The target is RNA pyrophosphohydrolase from Pseudomonas putida.

Target sequence: MIDPDGFRPNVGIILTNDAGQVLWARRINQDAWQFPQGGINPDETPEDALYRELNEEVGLERDDVEILACTRGWLRYRLPQRLVRTHSQPLCIGQKQKWFLLRLVSNEQRVRMDLTGKPEFDGWRWVSYWYPLGQVVTFKREVYRRALKELAPRLLTRD

Starting binder: MAAWQRLAAELVQRDLTPEEKREGYRAMARLALRYHRRAKRAGDRFLVTKVRSRVEILLGYLDGDPAEHEKWRRRAR

Modelled complex:
Amino acid sequence: MIDPDGFRPNVGIILTNDAGQVLWARRINQDAWQFPQGGINPDETPEDALYRELNEEVGLERDDVEILACTRGWLRYRLPQRLVRTHSQPLCIGQKQKWFLLRLVSNEQRVRMDLTGKPEFDGWRWVSYWYPLGQVVTFKREVYRRALKELAPRLLTRD
Amino acid sequence: MAAWQRLAAELVQRDLTPEEKREGYRAMARLALRYHRRAKRAGDRFLVTKVRSRVEILLGYLDGDPAEHEKWRRRAR
Repeated sequence: MIDPDGFRPNVGIILTNDAGQVLWARRINQDAWQFPQGGINPDETPEDALYRELNEEVGLERDDVEILACTRGWLRYRLPQRLVRTHSQPLCIGQKQKWFLLRLVSNEQRVRMDLTGKPEFDGWRWVSYWYPLGQVVTFKREVYRRALKELAPRLLTRD
Repeated sequence: MAAWQRLAAELVQRDLTPEEKREGYRAMARLALRYHRRAKRAGDRFLVTKVRSRVEILLGYLDGDPAEHEKWRRRAR
């Protein structure tokens, strides 16, 4: 549900492998890459939305991952004007996100992006932890910086 | 990597000053470079990747001193 300030609540997913790399996904039919993300439904907690989005966009189940950390507050970005749907009610001007750091505990072949009839992504690869920060679309960059910075210490303590 | 894990756990569990945290992360980086050299000599490609990832994460987290960042990149090759 869009809040009074025009922000839609959303979760972001940073999925890591045992080597410390992160999953980086290509938007379907575009040369535009991002972390998986999705909206939080009115009757969902952020964790509920996380597991639903994980399954829908990445094809993974709860037992395929371990939650390592979550950002403590909301991280906000505004949409560029060209992407604002001015006829939508209520008007959405941006997103506010909680970011989850996950460890993949299953085989990476279980990653499937073609499970829904309307997939968001058509490819993915492992990249280094900070790589997305230099690649993501400009209006998401500060949210990515803040999320990656807050979550990084948790990876420094893992095996 | 056990020494790395113990040091990292200590840093996370204590209320450290910014300088104490920086010193702890520098100690972690020195350990990581030692493990990287051992992994390369042993031909363990997974461990090489793991150690390089840890160093890269650490350097970005510290907002990297340019001199230290360049020094570690050269050593991690």

All structures and binding effects here are model predictions, and experiments might show otherwise.

## Candidate 1: A8L/V12I

In the model, A8L/V12I appears to compromise binding relative to the starting binder, our first incumbent. Both positions lie on helix 1. A8 only grazes the target's L156 and T157, and leucine rests firmly against both, while I12 gives up valine's faint contact with T157. Further away, the binder's Y61 shifts and its D63 loses a salt bridge to the target's K149. The added bulk may be displacing the binder, though the mutations cannot be judged separately.

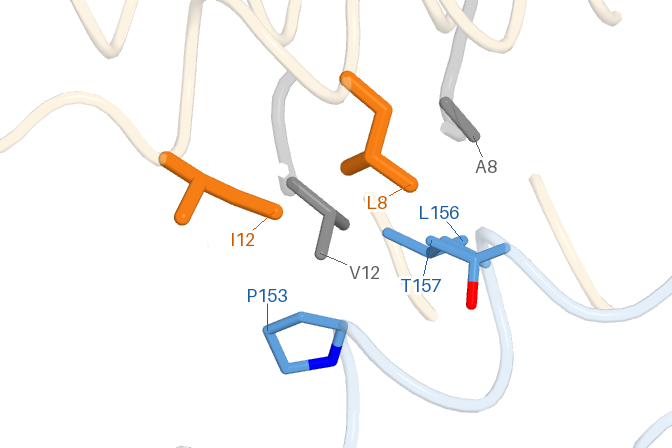
A8L/V12I beside target P153, L156 and T157, with old side chains gray, new ones orange and target residues blue. Only one of the repeated predictions is pictured each time, with dashes for its possible hydrogen bonds; the text follows the consensus of the predictions, so the two can differ.

## Candidate 2: K50M

The K50M substitution reduces predicted affinity for the target. On helix 3, K50 lies against the target's A19 and hydrogen-bonds to the backbone of its D159. Methionine keeps the A19 contact but has no amine to make that bond, and the binder's D63 again loses its salt bridge. The lysine's polar tip probably matters, and it stays.

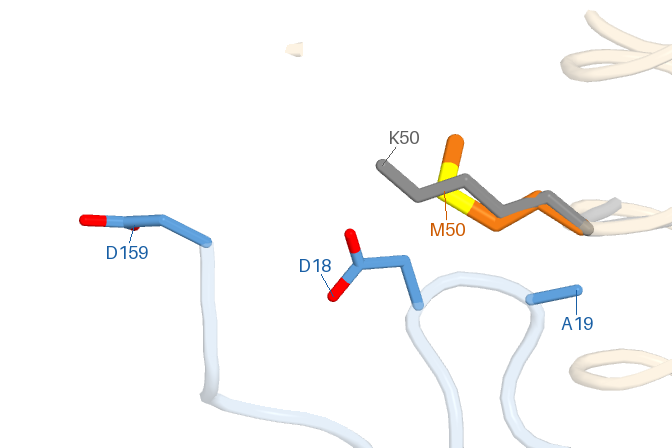
K50M with target D18, A19 and D159.

## Candidate 3: R54Y

The modelled interaction between the target and the R54Y variant is essentially unaffected. R54, on helix 3, hydrogen-bonds to the backbone of target R158 and D159, at the price of sitting near R158's positive charge. Tyrosine removes that repulsion, leans on L156 and D159, and hydrogen-bonds to the latter. However, the binder's I57 loses contact with target L155 and L156. Gains and losses seem to cancel, and the incumbent stands.

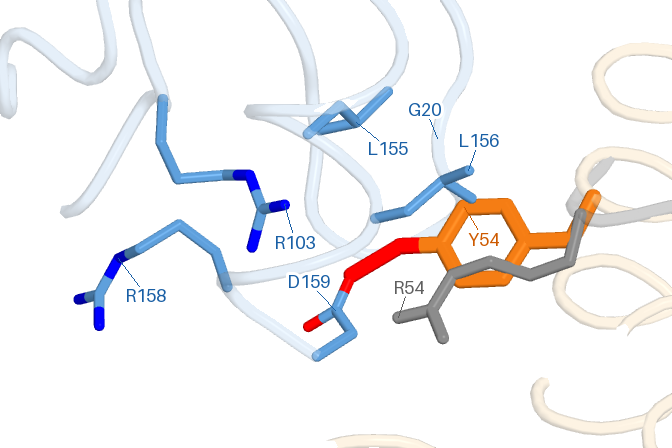
R54Y with target L155, L156, R158 and D159.

## Candidate 4: E10D/E56D/Y61L

When E10D/E56D/Y61L is introduced into the incumbent, predicted binding improves. Position 10, on helix 1, has no lasting target contact either way. On helix 3, D56 keeps the hydrogen bond to target W130, as expected for a bond made through the binder's backbone. Y61 lies against the target's K149 and P153, with a backbone hydrogen bond to K149. Leucine lacks that bond and settles among W130, K149 and A152, a plausible home for a hydrophobic side chain. No single mutation can take the credit, and all three carry forward.

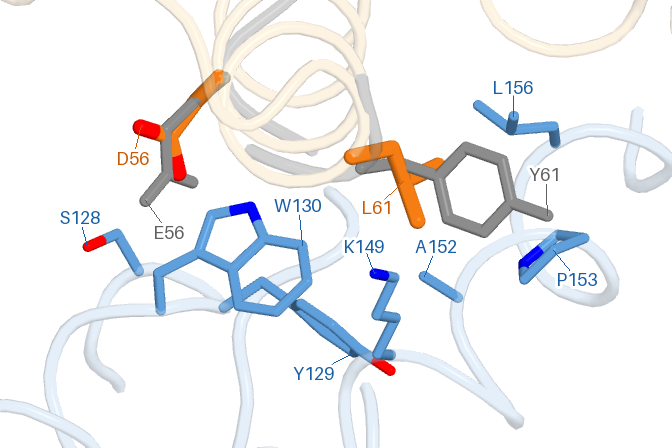
Y61L and E56D with target W130, K149, A152 and P153.

## Candidate 5: A9K/L58Y/G60P

By prediction, A9K/L58Y/G60P appears to compromise binding severely, and the model cannot place the binder with confidence. In the incumbent, A9 on helix 1 brushes target T157, while on helix 3, L58 rests on target L156 and G60 skims W130. Proline could disrupt this central binding helix, and tyrosine could crowd L156, but without a reliable structure both ideas remain guesses.

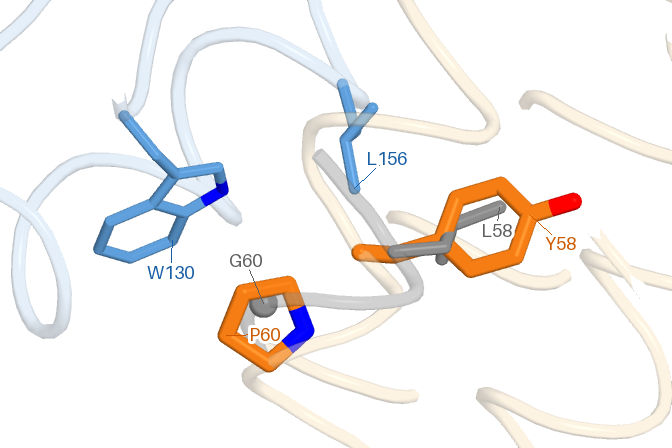
L58Y and G60P with target W130 and L156.

## Candidate 6: S53N

The S53N substitution enhances computed affinity for the target. Serine and asparagine both hydrogen-bond from helix 3 to the backbone of target A19, so the contacts do not explain the gain. The longer amide may reach that loop with better geometry. N53 joins the incumbent.

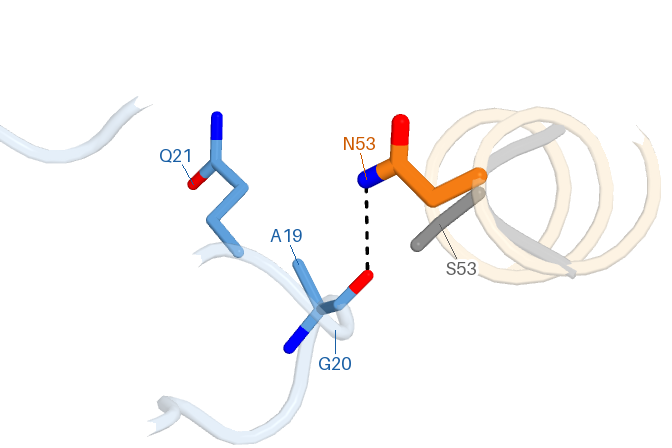
S53N with target A19, G20 and Q21.

## Candidate 7: R45E

The predicted interaction with the target is largely unchanged in the R45E variant. Although position 45 is on helix 3, neither residue keeps in contact with the target, which probably explains why a charge reversal is tolerated. The incumbent retains arginine.

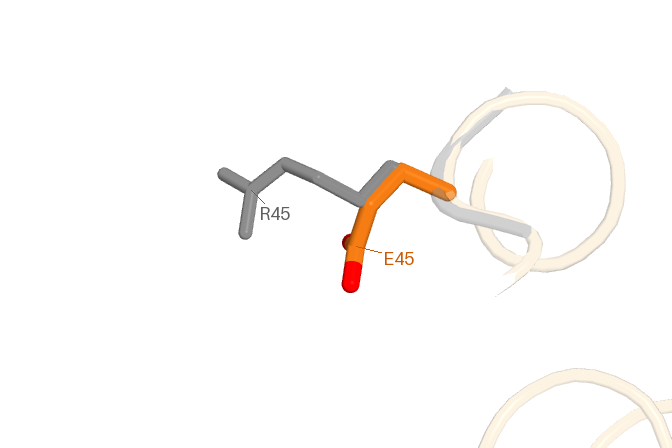
R45E, with no target residue close enough to draw.

## Candidate 8: L31A

With L31A in the incumbent, modelled binding declines. Neither residue at this helix 2 position engages the target, so the interface offers no explanation. Leucine may help hold the binder's helices together, with alanine leaving a gap. L31 stays.

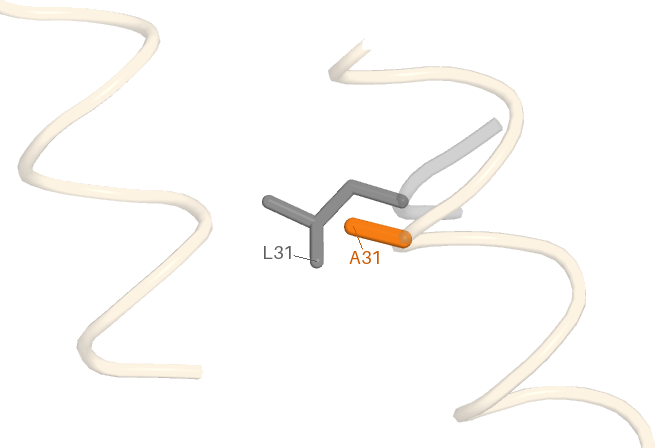
L31A, with no target residue near enough to show.

## Candidate 9: L11P

In the model, L11P appears to be neutral. L11 has no stable target contact, whereas proline meets the target's P153 and T157. Helix 1 seems to reposition, as a proline might make it do: the binder's W4 leaves target L156 and its A8 leaves T157, while its Y25 and R54 take up contact with L156. This looks like an even exchange, and it is not kept.

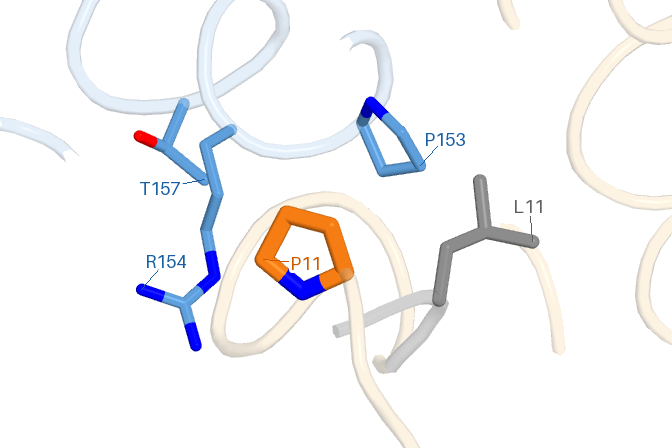
L11P with target P153, R154 and T157.

## Candidate 10: M28F/R73E

The M28F/R73E substitutions raise predicted affinity. M28, on helix 2, touches target L156, yet phenylalanine makes no steady target contact, and position 73 on helix 4 makes none before or after. The binder's W4 lets go of target L156 and its A8 of T157, while its R54 gains a hydrogen bond to the backbone of target L155 and its L61 reaches P153. The benefit is presumably indirect, perhaps through the way the helices sit together. Both mutations enter the incumbent, their individual roles unresolved.

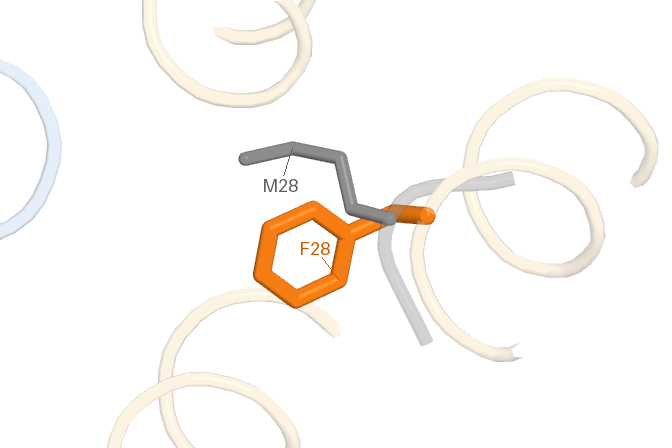
M28F, with the old binder laid onto the new pose and no target residue close enough to draw.

## Candidate 11: R54M/I57V/D63E

The computed interaction between the target and the R54M/I57V/D63E variant suffers. M54 touches target G20 and L155 but cannot make arginine's hydrogen bonds to the backbone of L155 and R158. V57 preserves isoleucine's contacts with target Y129, W130 and L156, and adds L155. In the loop after helix 3, E63 keeps the negative charge yet scarcely meets target K149, so the salt bridge disappears. The lost polar contacts are the likelier cause, and the incumbent holds.

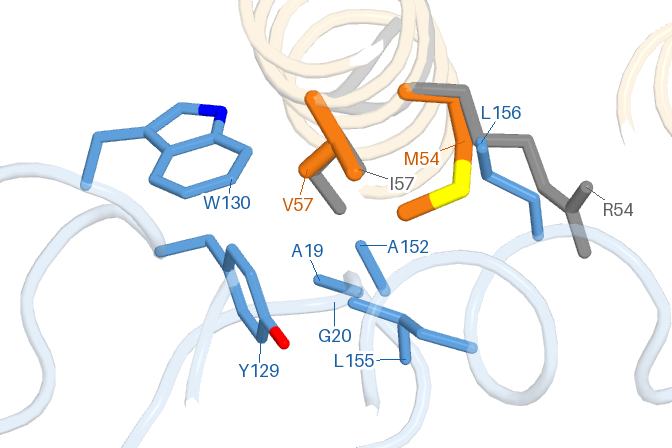
I57V and R54M with target G20, Y129, W130, L155 and L156.

## Candidate 12: L61Y

When L61Y is introduced into the incumbent, predicted binding improves. Leucine touches the target's K149, A152 and P153. The restored tyrosine spans K149, P153 and L156 and recovers the backbone hydrogen bond to K149, suggesting that a flat ring suits this stretch of target helix. The binder's Q5 also gains a hydrogen bond to target D159, although R54 comes near the like charge of target R158 again. Tyrosine is kept. Candidate 4 may therefore have owed its gain to the other two mutations, or the intervening changes may have altered what position 61 prefers.

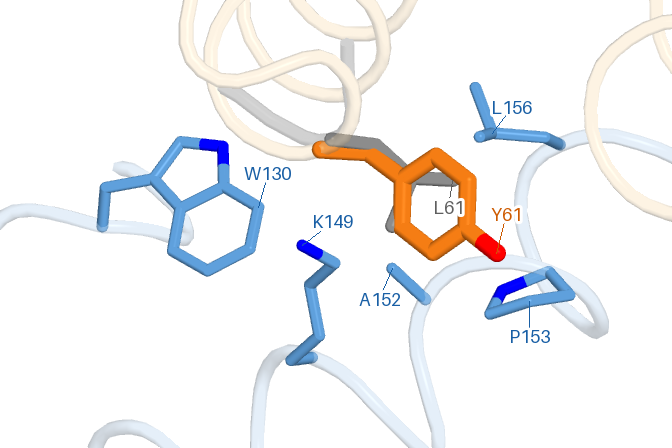
L61Y with target K149, A152, P153 and L156.

## Candidate 13: V12T/F46K/Y61M

V12T/F46K/Y61M appears to weaken modelled binding greatly. T12 keeps valine's contact with target P153. F46, on helix 3, covers the target's D18 and A19, and lysine loses both despite a charge that might have suited D18. M61 fits among target W130, K149, A152 and P153, but without the backbone hydrogen bond, and the binder's Q5 loses a bond to target D159. Removing an aromatic ring from each end of the binding helix may be the cause. None of the three is kept.

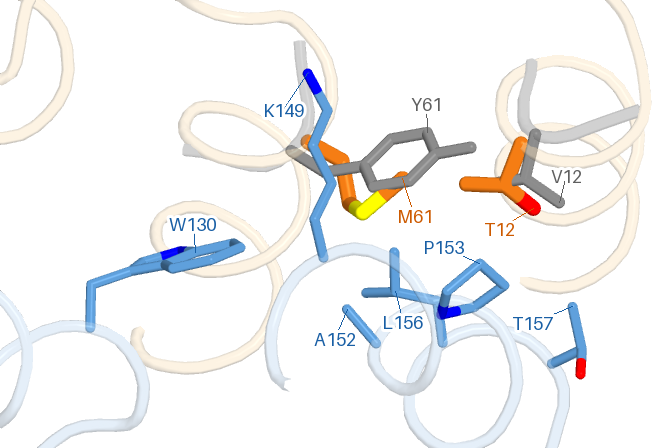
Y61M and V12T with target W130, K149, P153 and T157.

## Candidate 14: A8V/N53R/R54H

The A8V/N53R/R54H substitutions sharply reduce predicted affinity. V8 rests on target L156 as alanine does. R53 touches target A19 and G20 and hydrogen-bonds to the backbone of D18 instead of A19. The shorter H54 bonds to the backbone of target L156, giving up arginine's bonds to L155, R158 and D159. The binder's Q5 and K50 also lose hydrogen bonds to the target's tail, and its F46 leaves A19. The grip on both loops seems disturbed, and the incumbent remains.

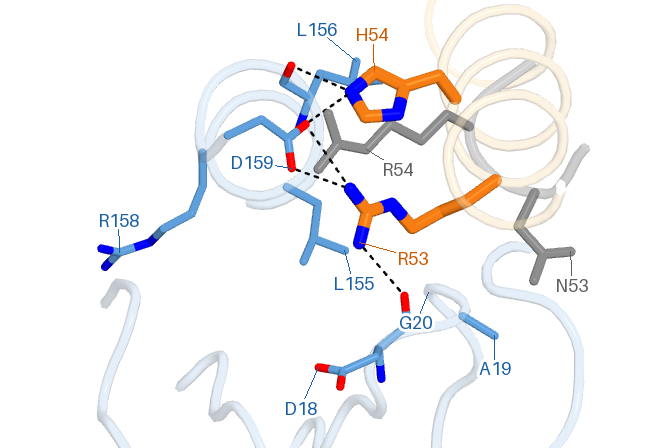
R54H and N53R with target D18, A19, L156, R158 and D159.

## Candidate 15: T49Y/K50F/Y61W

The modelled interaction with the target suffers badly in the T49Y/K50F/Y61W variant. On helix 3, Y49 only skims target A19, as threonine does. F50 keeps the A19 contact but forfeits the hydrogen bond to target D159, echoing K50M. W61 touches target K149 and P153 but loses L156 and the backbone hydrogen bond. The binder's Q5 and A8 lose contacts too. The larger rings seem to add little while costing polar anchors, and none carries forward.

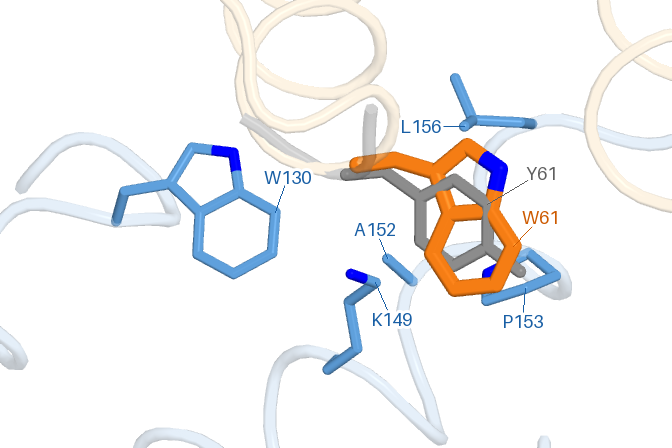
Y61W with target K149, P153 and L156.

## Candidate 16: F46L/L58F/D63Q

With F46L/L58F/D63Q in the incumbent, predicted binding falls steeply. L46 loses the target's D18 and A19, as lysine did, so hydrophobicity alone seems insufficient there. F58 retains leucine's contact with target L156. Neutral Q63 cannot form the salt bridge to target K149, and the binder's Y61 loses its backbone hydrogen bond to the same residue. Both ends of helix 3 appear loosened, though the blame cannot be divided. The incumbent stands.

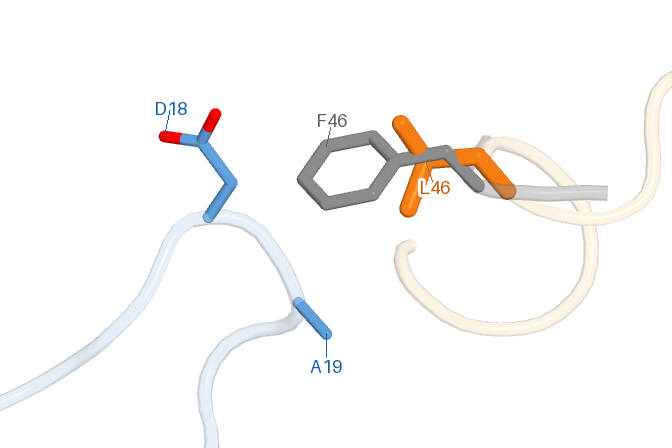
F46L with target D18 and A19.

## What this target wants

The best design is candidate 12, predicted to bind far better than the start, with a confidently modelled interface. It carries E10D/M28F/S53N/E56D/R73E.

Final binder: MAAWQRLAADLVQRDLTPEEKREGYRAFARLALRYHRRAKRAGDRFLVTKVRNRVDILLGYLDGDPAEHEKWERRAR

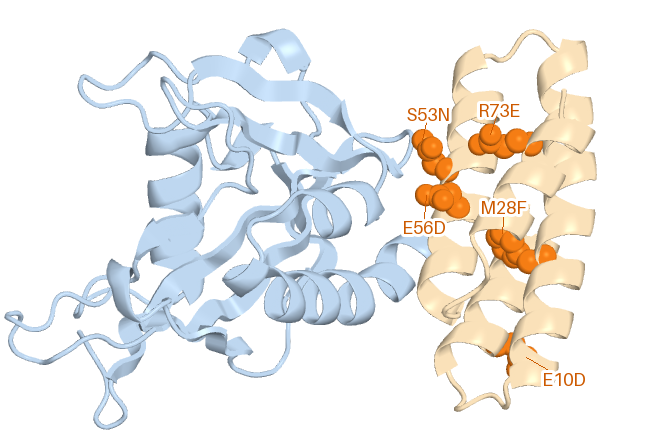
The final complex, with the target pale blue, the binder pale orange and side chains that differ from the start as orange spheres.

The predictions favor a binder whose helix 3 has a hydrophobic center and anchors at both ends. In the center, I57 and L58 cover target L156, and the backbone at binder positions 56 and 57 hydrogen-bonds to target W130. From helix 1, A8 and V12 add small nonpolar contacts with target L156 and P153.

At one end, the target's D18 and A19 favor phenylalanine at binder position 46, with asparagine at 53 bonding to the loop's backbone. The target's tail favors hydrogen-bond donors: Q5, K50 and R54, although tyrosine does about as well at 54 in the starting background. At the other end, the predictions favor tyrosine at 61 against target K149 and P153, and aspartate at 63 to pair with K149.

They argue against a nonpolar residue at 50 and against trimming L31, even though it has no steady target contact. On the weaker evidence of combined mutations, they also discourage replacing F46 or D63, putting methionine or histidine at 54, crowding the interface with larger side chains and placing proline in helix 3.